Interviewer: What surface does this nanobody cover on its target, an Actinomycetes protein of the polyketide cyclase/dehydrase and lipid transport family?

The target: MPKNLEATVDILAAPERVWQIVSDLSRMPEFSPMTRKMIPLGTPKAGTWTVNWNKDGWKVWPTSSRIVRFEPEREFAFRMNENGTTWSFTLEPIANGTRLTERRDVSAGVRWPVRKVIDTVLGGEPAFEENLLDGMKKTLAAIKAAAEAA

The starting binder: QVQLVESGGGLVQPGGSLRLSCAASGSSISDYSLGWYRQAPGKQRELVAHILIVGTTNYADSVKGRFTISRDNAKNTVYLQMNSLKPEDTAVYYCNEYLAGGGPGGTTPVLGGGSWGQGTQVTVSS

The predicted pose of the binder on its target:
Amino acid sequence: MPKNLEATVDILAAPERVWQIVSDLSRMPEFSPMTRKMIPLGTPKAGTWTVNWNKDGWKVWPTSSRIVRFEPEREFAFRMNENGTTWSFTLEPIANGTRLTERRDVSAGVRWPVRKVIDTVLGGEPAFEENLLDGMKKTLAAIKAAAEAA
Amino acid sequence: QVQLVESGGGLVQPGGSLRLSCAASGSSISDYSLGWYRQAPGKQRELVAHILIVGTTNYADSVKGRFTISRDNAKNTVYLQMNSLKPEDTAVYYCNEYLAGGGPGGTTPVLGGGSWGQGTQVTVSS
């Protein structure tokens, strides 16, 4: 059964700097190698839809998400329509900067065919979740590098 | 739960046209991303075309420029207009939810929905 996943990084930059980077959907391809584009259909806020173009090698496919929380300097979260997962970035001020946590939340239920593919085809749930967690850590490291580069 | 029923298949000559229908009940199609899939004898089922909940469409390379997916929310129906049909388009065509992986950390590619209907046969032959 799929689990909630989370990864955390401490960034030597103020929450407003980290927020500017994390909430800029046009920069998502810099941080997530599986993302070709993430395009908001309007001003990003709770309720805004996005069209996401995903890539894996030469294969490209679209998905949609709905922004469910958009709280400046605190949290950006969106729910993927085509699989039922919710992704979020949470910012916490700390003494020397910002603690950024990325989460995949499956408590609303991953769609049954997606769950079955994870459980039976992709090397079982633990192997899939470890690869996904590795990707989340890479995304956080890229955001950290961008935020600290100024 | 949305229930989907395919219709409109038939026998057609190469170069001909057909329009498939996917009638939905139990829920509004405006709440779903939906796709057309096909399965030829001895082959795996493949995604042909899909329309996201927000209206964006996408197509398999083998059908781009020949097939058009659309929906009519008032009739609760999704269509596949198939033009310039070729013998390799011969298959059973299915309508289902479009489910796919995606997210900042990466994910699996395109998947179909949970349950498959009986489909509608399209045969392109002289």
């Amino acid at each position: 059964m799929p689990k909630n996943l989370e990864a955390t990084v401490d960034i030597l930059a103020a929450p407003e700097r980290v927020w500017q980077i994390v909430s800029d959907l046009s920069r998502m391809p810099e941080f997530s190698p599986m993302t070709r584009k993430m395009i908001p259909l309007g001003t990003p806020k709770a309720g805004t839809w996005t069209v996401n173009w995903n890539k894996d090698g030469w294969k490209v496919w679209p998905t949609s998400s709905r922004i469910v929380r958009f709280e400046p300097e605190r949290e950006f979260a969106f729910r993927m329509n085509e699989n039922g997962t919710t992704w979020s970035f949470t910012l916490e001020p700390i003494a020397n900067g910002t603690r950024l946590t990325e989460r995949r939340d499956v408590s609303a239920g991953v769609r049954w065919p997606v769950r079955k593919v994870i459980d039976t085809v992709l090397g079982g749930e633990p192997a899939f979740e470890e690869n996904l967690l590795d990707g989340m850590k890479k995304t956080l490291a890229a955001i950290k590098a961008a935020a600290e580069a100024a | 739960q949305v229930q989907l029923v395919e219709s409109g298949g038939g026998l057609v000559q190469p170069g001909g046209s057909l329009r498939l229908s996917c009638a939905a009940s139990g829920s509004s199609i405006s709440d779903y991303s939906l796709g057309w899939y096909r399965q030829a004898p001895g082959k795996q089922r493949e995604l042909v075309a899909h329309i996201l909940i927000v209206g964006t469409t996408n197509y398999a390379d083998s059908v781009k420029g020949r097939f058009t997916i659309s929906r009519d929310n008032a009739k609760n129906t999704v269509y596949l207009q198939m033009n310039s049909l070729k013998p390799e388009d011969t298959a059973v065509y299915y309508c289902n939810e479009y489910l796919a992986g995606g997210g900042p950390g990466g994910t699996t590619p395109v998947l179909g929905g949970g349950s498959w209907g009986q489909g509608t046969q399209v045969t392109v032959s002289s």

Designer: CDR2 lies across strands bearing target Trp49, Trp53 and Pro62. CDR1 and CDR3 grip the target's Asn81 to Asn83 loop, and CDR3 reaches on to target Trp87 and a helix carrying Val114 and Val117. Every structure and binding effect here is computed, not measured. Numbering is sequential along each chain, not an antibody scheme.

Interviewer: Is a variant with binder Gly103 to Asp and Pro104 to His tighter or looser?

Designer: Neither; predicted affinity is about the same. Asp103 meets target Trp87, while His104 gives up proline's aromatic contacts and backbone hydrogen bonds. The start remains our working design.

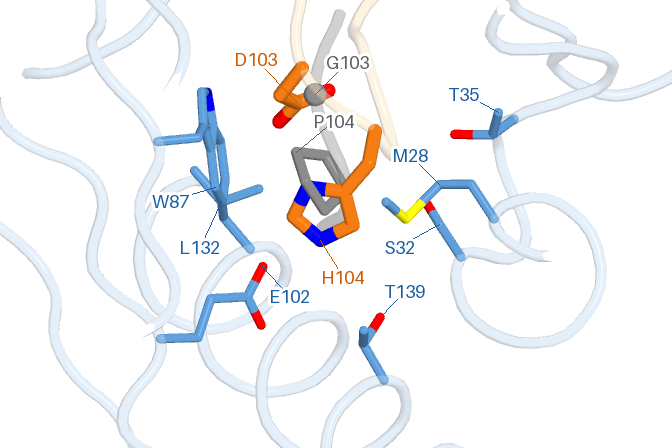
Gly103 to Asp and Pro104 to His near target Ser32 and Trp87, with old side chains gray, new ones orange and target residues blue. In every panel, a dashed line is a polar contact in that particular model; only those that persist from model to model count as bonds in the text.

Interviewer: Do Glu97 to Phe, Gly103 to Tyr and Pro104 to Gln weaken the binder?

Designer: No, modelled binding is essentially unchanged. The salt bridge to target Arg111 goes, but Tyr103 settles against target Phe78, Met80 and Trp87, and both it and Gln104 hydrogen-bond to target Glu102. Gains may offset losses, and nothing is kept.

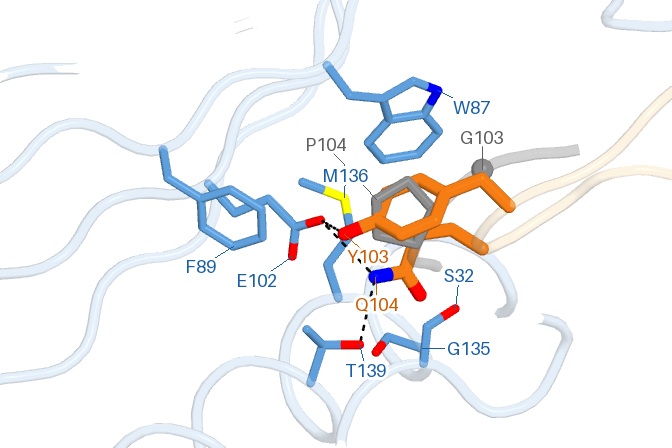
Gly103 to Tyr and Pro104 to Gln near target Trp87 and Glu102.

Interviewer: How does Asn58 to Asp with Ala100 to Leu stack up?

Designer: Far behind in the prediction, with no reliable placement. Asn58 touched target Trp53 and Pro62, and Ala100's backbone bonded to target Glu82 and Asn83. Either new charge or new bulk could be responsible.

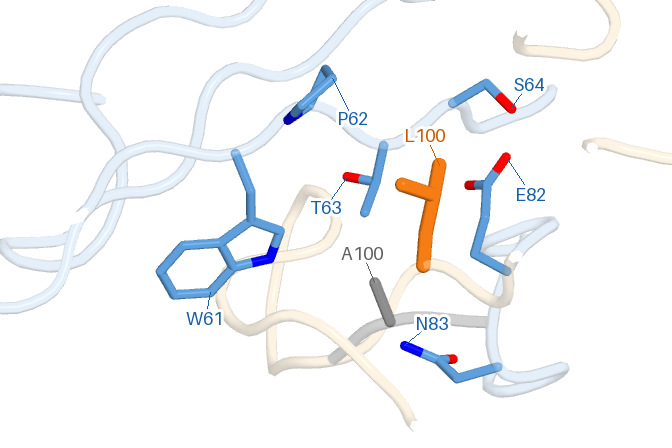
Ala100 to Leu, overlaid on the earlier pose, near target Glu82 and Asn83.

Interviewer: Tighter or looser with Thr56 to Ile and Glu97 to Tyr?

Designer: Much looser, as computed, and the binding geometry is uncertain. Thr56 had little contact to lose. Removing the bridge to target Arg111 may hurt, though the Phe97 variant tolerated that.

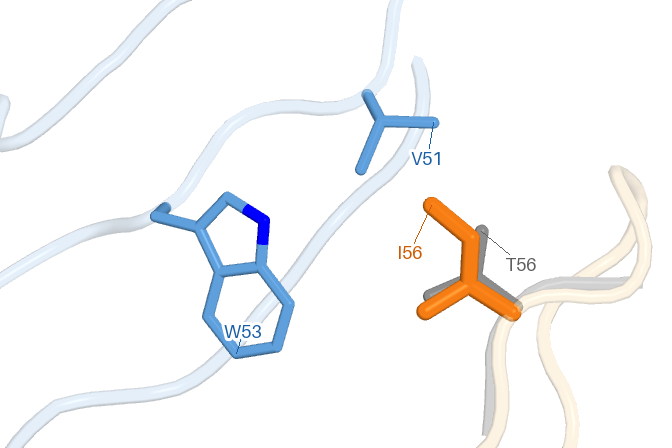
Thr56 to Ile, overlaid on the earlier pose, near target Val51 and Trp53.

Interviewer: Do His50 to Met, Glu97 to Tyr and Tyr98 to Arg weaken binding?

Designer: Yes, the predicted loss is large, with no dependable structure. His50 and Tyr98 both engaged target Pro62. Removing an acid and adding arginine near target Arg111 might also cause repulsion.

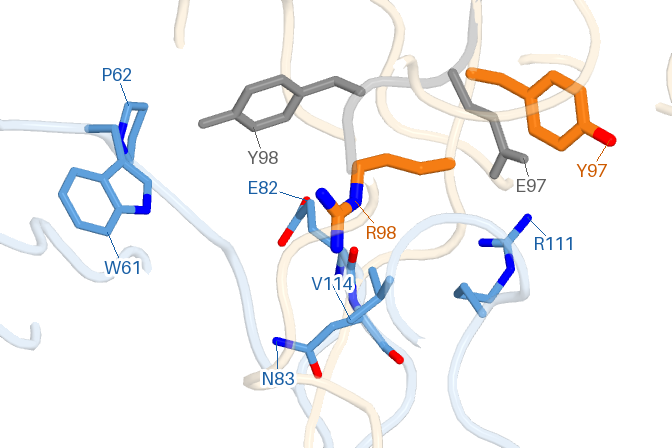
Glu97 to Tyr and Tyr98 to Arg, overlaid on the earlier pose, near target Pro62 and Arg111.

Interviewer: Where do Val54 to Met, Glu97 to Gly and Gly102 to Phe leave the binder?

Designer: Far behind the working design in predicted binding. Val54 rested on target Leu41 and Trp49, and Gly102 skimmed target Asn83, where a ring might not fit. Without a trustworthy pose, the cause stays open.

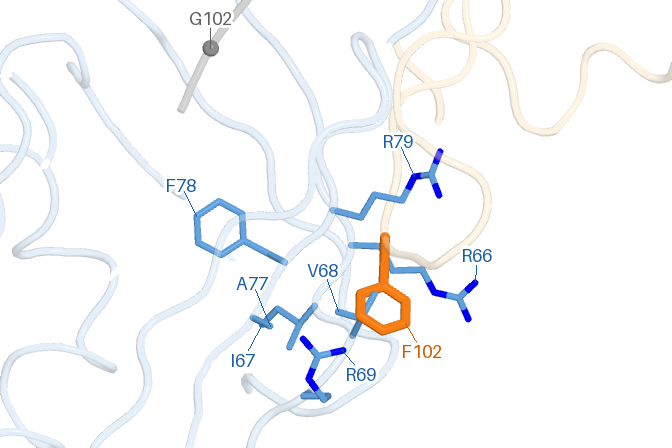
Gly102 to Phe, overlaid on the earlier pose, near target Arg66 and Phe78.

Interviewer: Is Thr108 to Arg with Gly114 to Ala tighter or looser?

Designer: Tighter, by prediction. Both positions only grazed the target before. Now Arg108 lies against target Val121 and Phe128, and Ala114 against target Pro113 and Val114. Arginine's long hydrocarbon stem and alanine's methyl plausibly suit these nonpolar helix surfaces. Both join the working design.

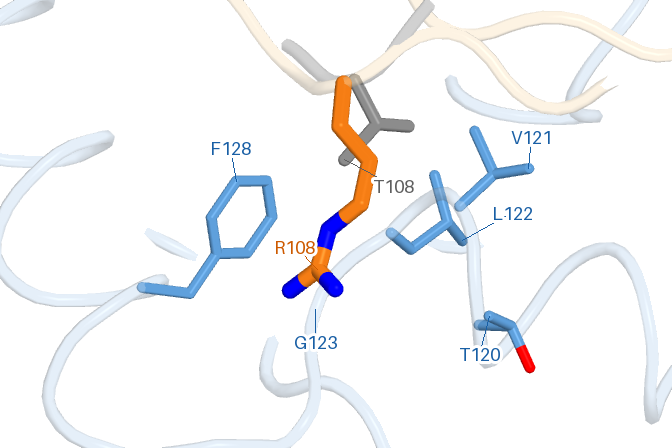
Thr108 to Arg near target Val121 and Phe128.

Interviewer: Do Gly101 to Leu, Gly106 to Ile and Thr107 to Val make it weaker?

Designer: No, it is predicted to be stronger. Leu101 trades a backbone hydrogen bond for packing against target Val117, Ile118, Val121 and Phe128. From formerly marginal positions, Ile106 reaches target Met34, Asn131 and Leu132, and Val107 meets target Asn54 and Trp61. Burying more greasy surface probably helps, though no substitution can be singled out. All three carry forward.

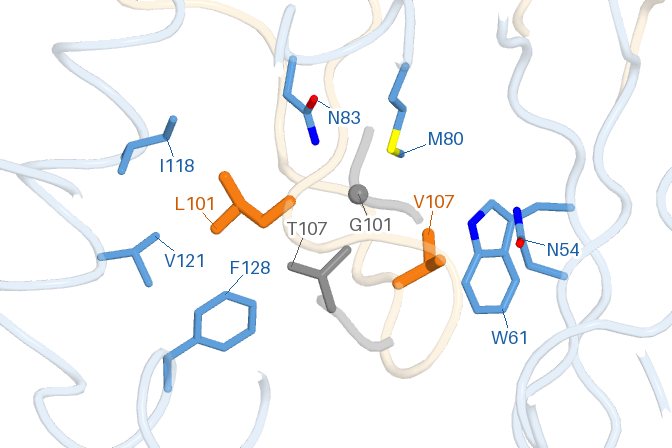
Gly101 to Leu and Thr107 to Val near target Trp61, Ile118 and Phe128.

Interviewer: How does Ile53 to Pro with Thr56 to Val compare?

Designer: It comes out ahead in the model. Pro53 retains contact with target Trp49, while Val56 adds target Val51 to the Trp53 and Pro62 that threonine touched. Binder Asp31 gains a backbone hydrogen bond to target Asn81. Proline may steady CDR2, and replacing a hydroxyl with a methyl may suit this nonpolar patch. Both are kept.

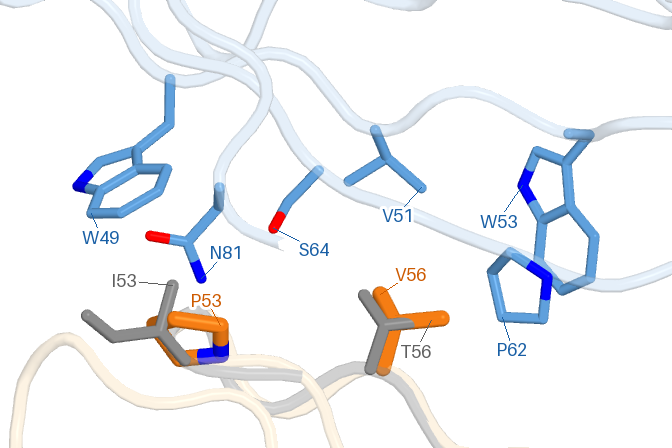
Ile53 to Pro and Thr56 to Val near target Trp49, Val51 and Trp53.

Interviewer: Tighter or looser with Leu52 to Phe and Pro53 back to Ile?

Designer: Far looser, the prediction says. Phe52 touches more of the strands, adding target Val51 and Ser64, but binder Asp31 and His50 lose hydrogen bonds to target Asn81 and Pro62. Extra packing may come at the neighbours' expense.

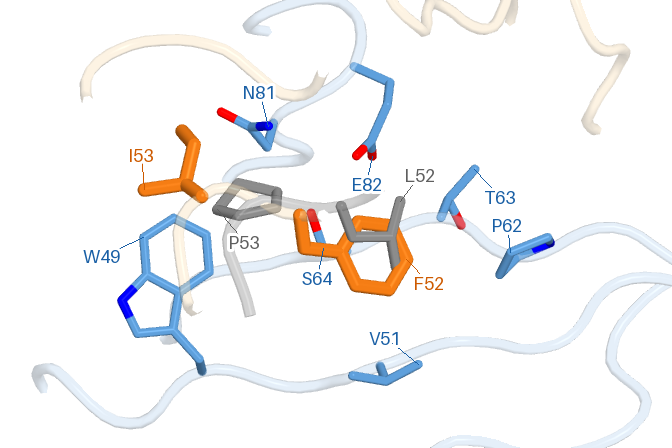
Leu52 to Phe and Pro53 to Ile near target Trp49, Pro62 and Asn81.

Interviewer: Do Asp31 to Ser and Ala100 to Lys weaken the binder?

Designer: Yes, expected binding drops sharply, and no clear pose emerges. Both original residues held the target's Asn81 to Asn83 loop through backbone hydrogen bonds, a close approach that a long lysine may obstruct.

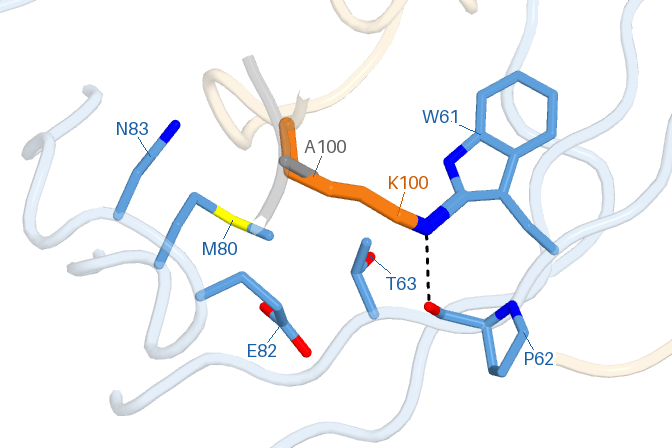
Ala100 to Lys near target Glu82 and Asn83.

Interviewer: How does Pro53 to Leu with Ala100 to Phe fare against the working design?

Designer: Far behind, as modelled. Leu53 still touches target Trp49, and Phe100 gains packing, but its backbone pairing with target Glu82 disappears, as do hydrogen bonds to target Asn81. Bulk may be prying that loop away.

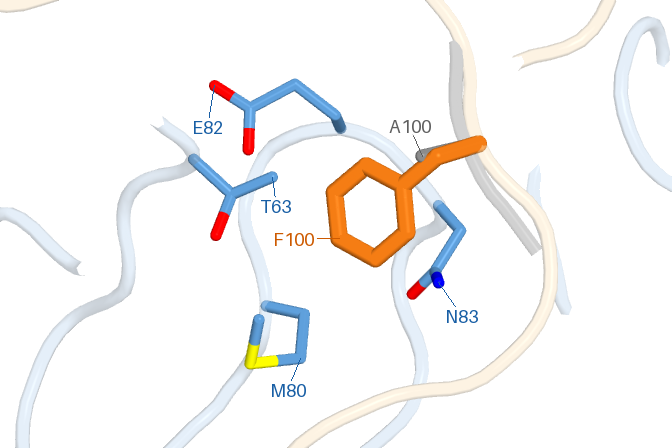
Ala100 to Phe near target Met80, Glu82 and Asn83.

Interviewer: Is the variant with Glu97 to Arg, Gly103 to Thr and Pro104 to Glu tighter or looser?

Designer: Much looser by prediction, and the binder shifts. Thr103 gains packing, but Arg97 cannot pair with target Arg111, and Glu104 loses proline's contact with target Phe78. A charge may sit poorly in those aromatic surroundings.

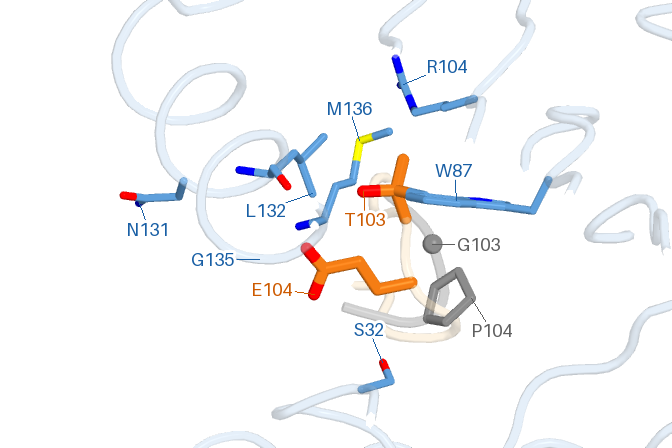
Gly103 to Thr and Pro104 to Glu near target Trp87 and Leu132.

Interviewer: Does Glu97 to Arg with Gly102 to Leu weaken binding?

Designer: Yes, greatly, in the model, which cannot place the binder reliably. The charge facing target Arg111 is reversed, and leucine may crowd the spot where glycine's backbone bonded to target Asn83.

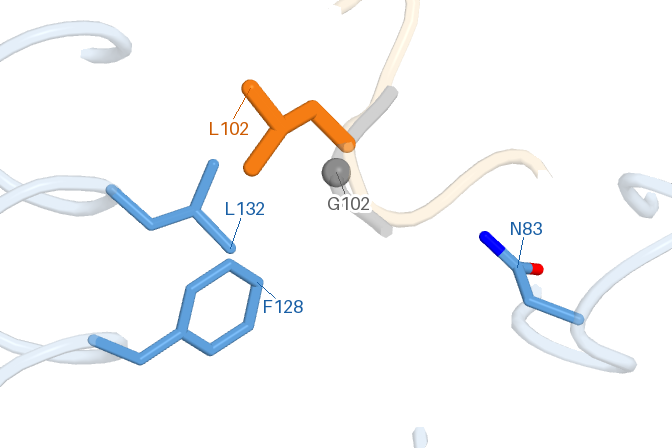
Gly102 to Leu near target Asn83, Phe128 and Leu132.

Interviewer: How does Pro53 to Leu with Leu99 to Asn stack up?

Designer: Far behind on computed binding. Asn99 hydrogen-bonds to target Arg111 but abandons target Val114 and Val117, probably a poor trade. Leu53 keeps target Trp49, yet binder Asp31 again loses its bond to target Asn81.

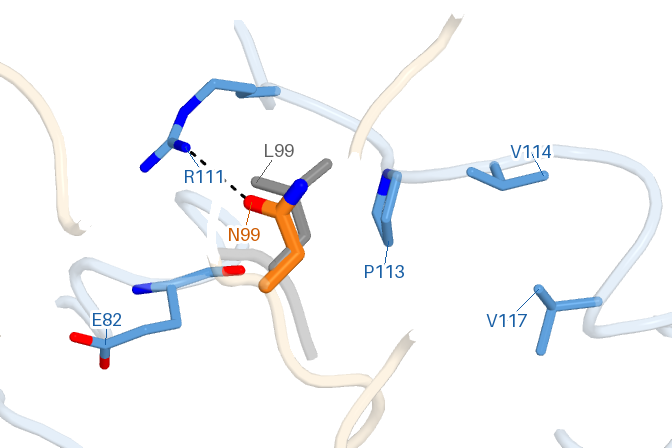
Leu99 to Asn near target Arg111, Val114 and Val117.

Interviewer: Tighter or looser with Leu101 to Met and Gly102 to Tyr?

Designer: Predicted to be far looser. Met101 exchanges target Val121 and Phe128 for Val114 and Leu122. Tyr102 reaches target Ser32 and Trp87 but loses the backbone bond to target Asn83, suggesting that CDR3 rearranges to house the ring.

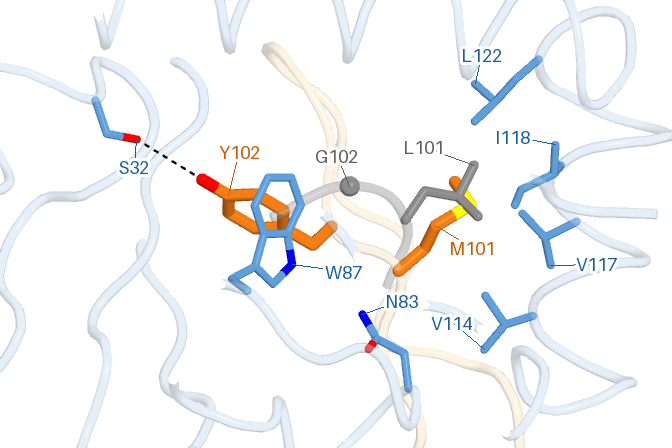
Leu101 to Met and Gly102 to Tyr near target Asn83, Trp87 and Ile118.

Interviewer: Do Val54 to Ser and Gly112 to Thr make a weaker binder?

Designer: Yes, predicted binding is weaker. Small, polar Ser54 loses valine's packing against target Leu41 and Trp49. That is the likelier cause, since Thr112, like the glycine, only brushes target Val117.

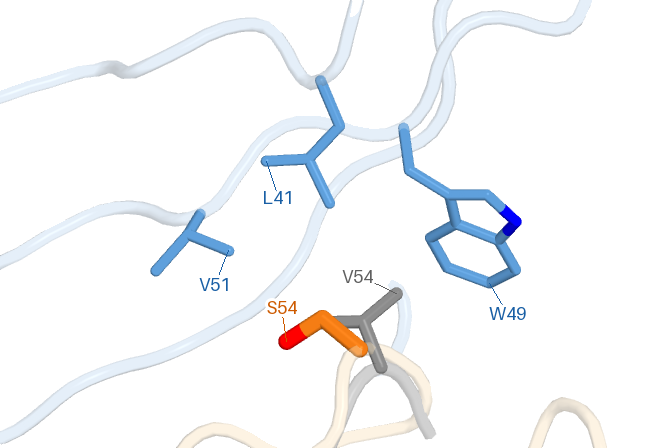
Val54 to Ser near target Leu41, Trp49 and Val51.

Interviewer: Which design is best overall?

Designer: The one carrying Pro53, Val56, Leu101, Ile106, Val107, Arg108 and Ala114. It is predicted to bind far better than the start, with a confidently modelled interface.

Its sequence: QVQLVESGGGLVQPGGSLRLSCAASGSSISDYSLGWYRQAPGKQRELVAHILPVGVTNYADSVKGRFTISRDNAKNTVYLQMNSLKPEDTAVYYCNEYLALGGPGIVRPVLGGASWGQGTQVTVSS

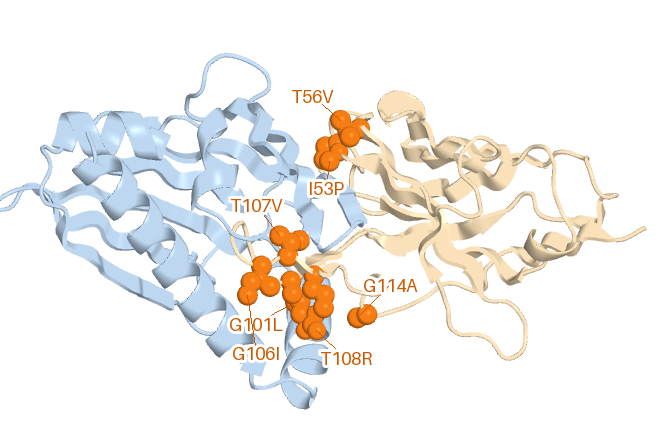
The final complex, with the target pale blue, the binder pale orange and side chains that differ from the start as orange spheres.

Interviewer: So what does this target want from a binder?

Designer: The predictions favor nonpolar packing where contact was sparse: binder Leu101, Ile106 and Ala114 against the target's helices, and Val56 and Val107 against its strands. Binder Arg108 offers both packing and, in the final complex, a salt bridge to target Glu125. They also favor keeping hydrophobic Leu52, Val54 and Leu99 in the binder, along with Pro53.

Near the target's Asn81 to Asn83 loop, they favor small residues that bond through the backbone. Every variant enlarging binder Ala100 or Gly102 fares far worse, even when it adds contacts. Binder Glu97 is best left acidic opposite target Arg111, though one variant breaks even without it, and binder positions 103 and 104 tolerate some changes without gain. Because substitutions came in groups, these preferences are inferences: cover the greasy patches, avoid polar replacements at binder 54 and 99, and keep bulk away from the backbone hydrogen bonds at that loop.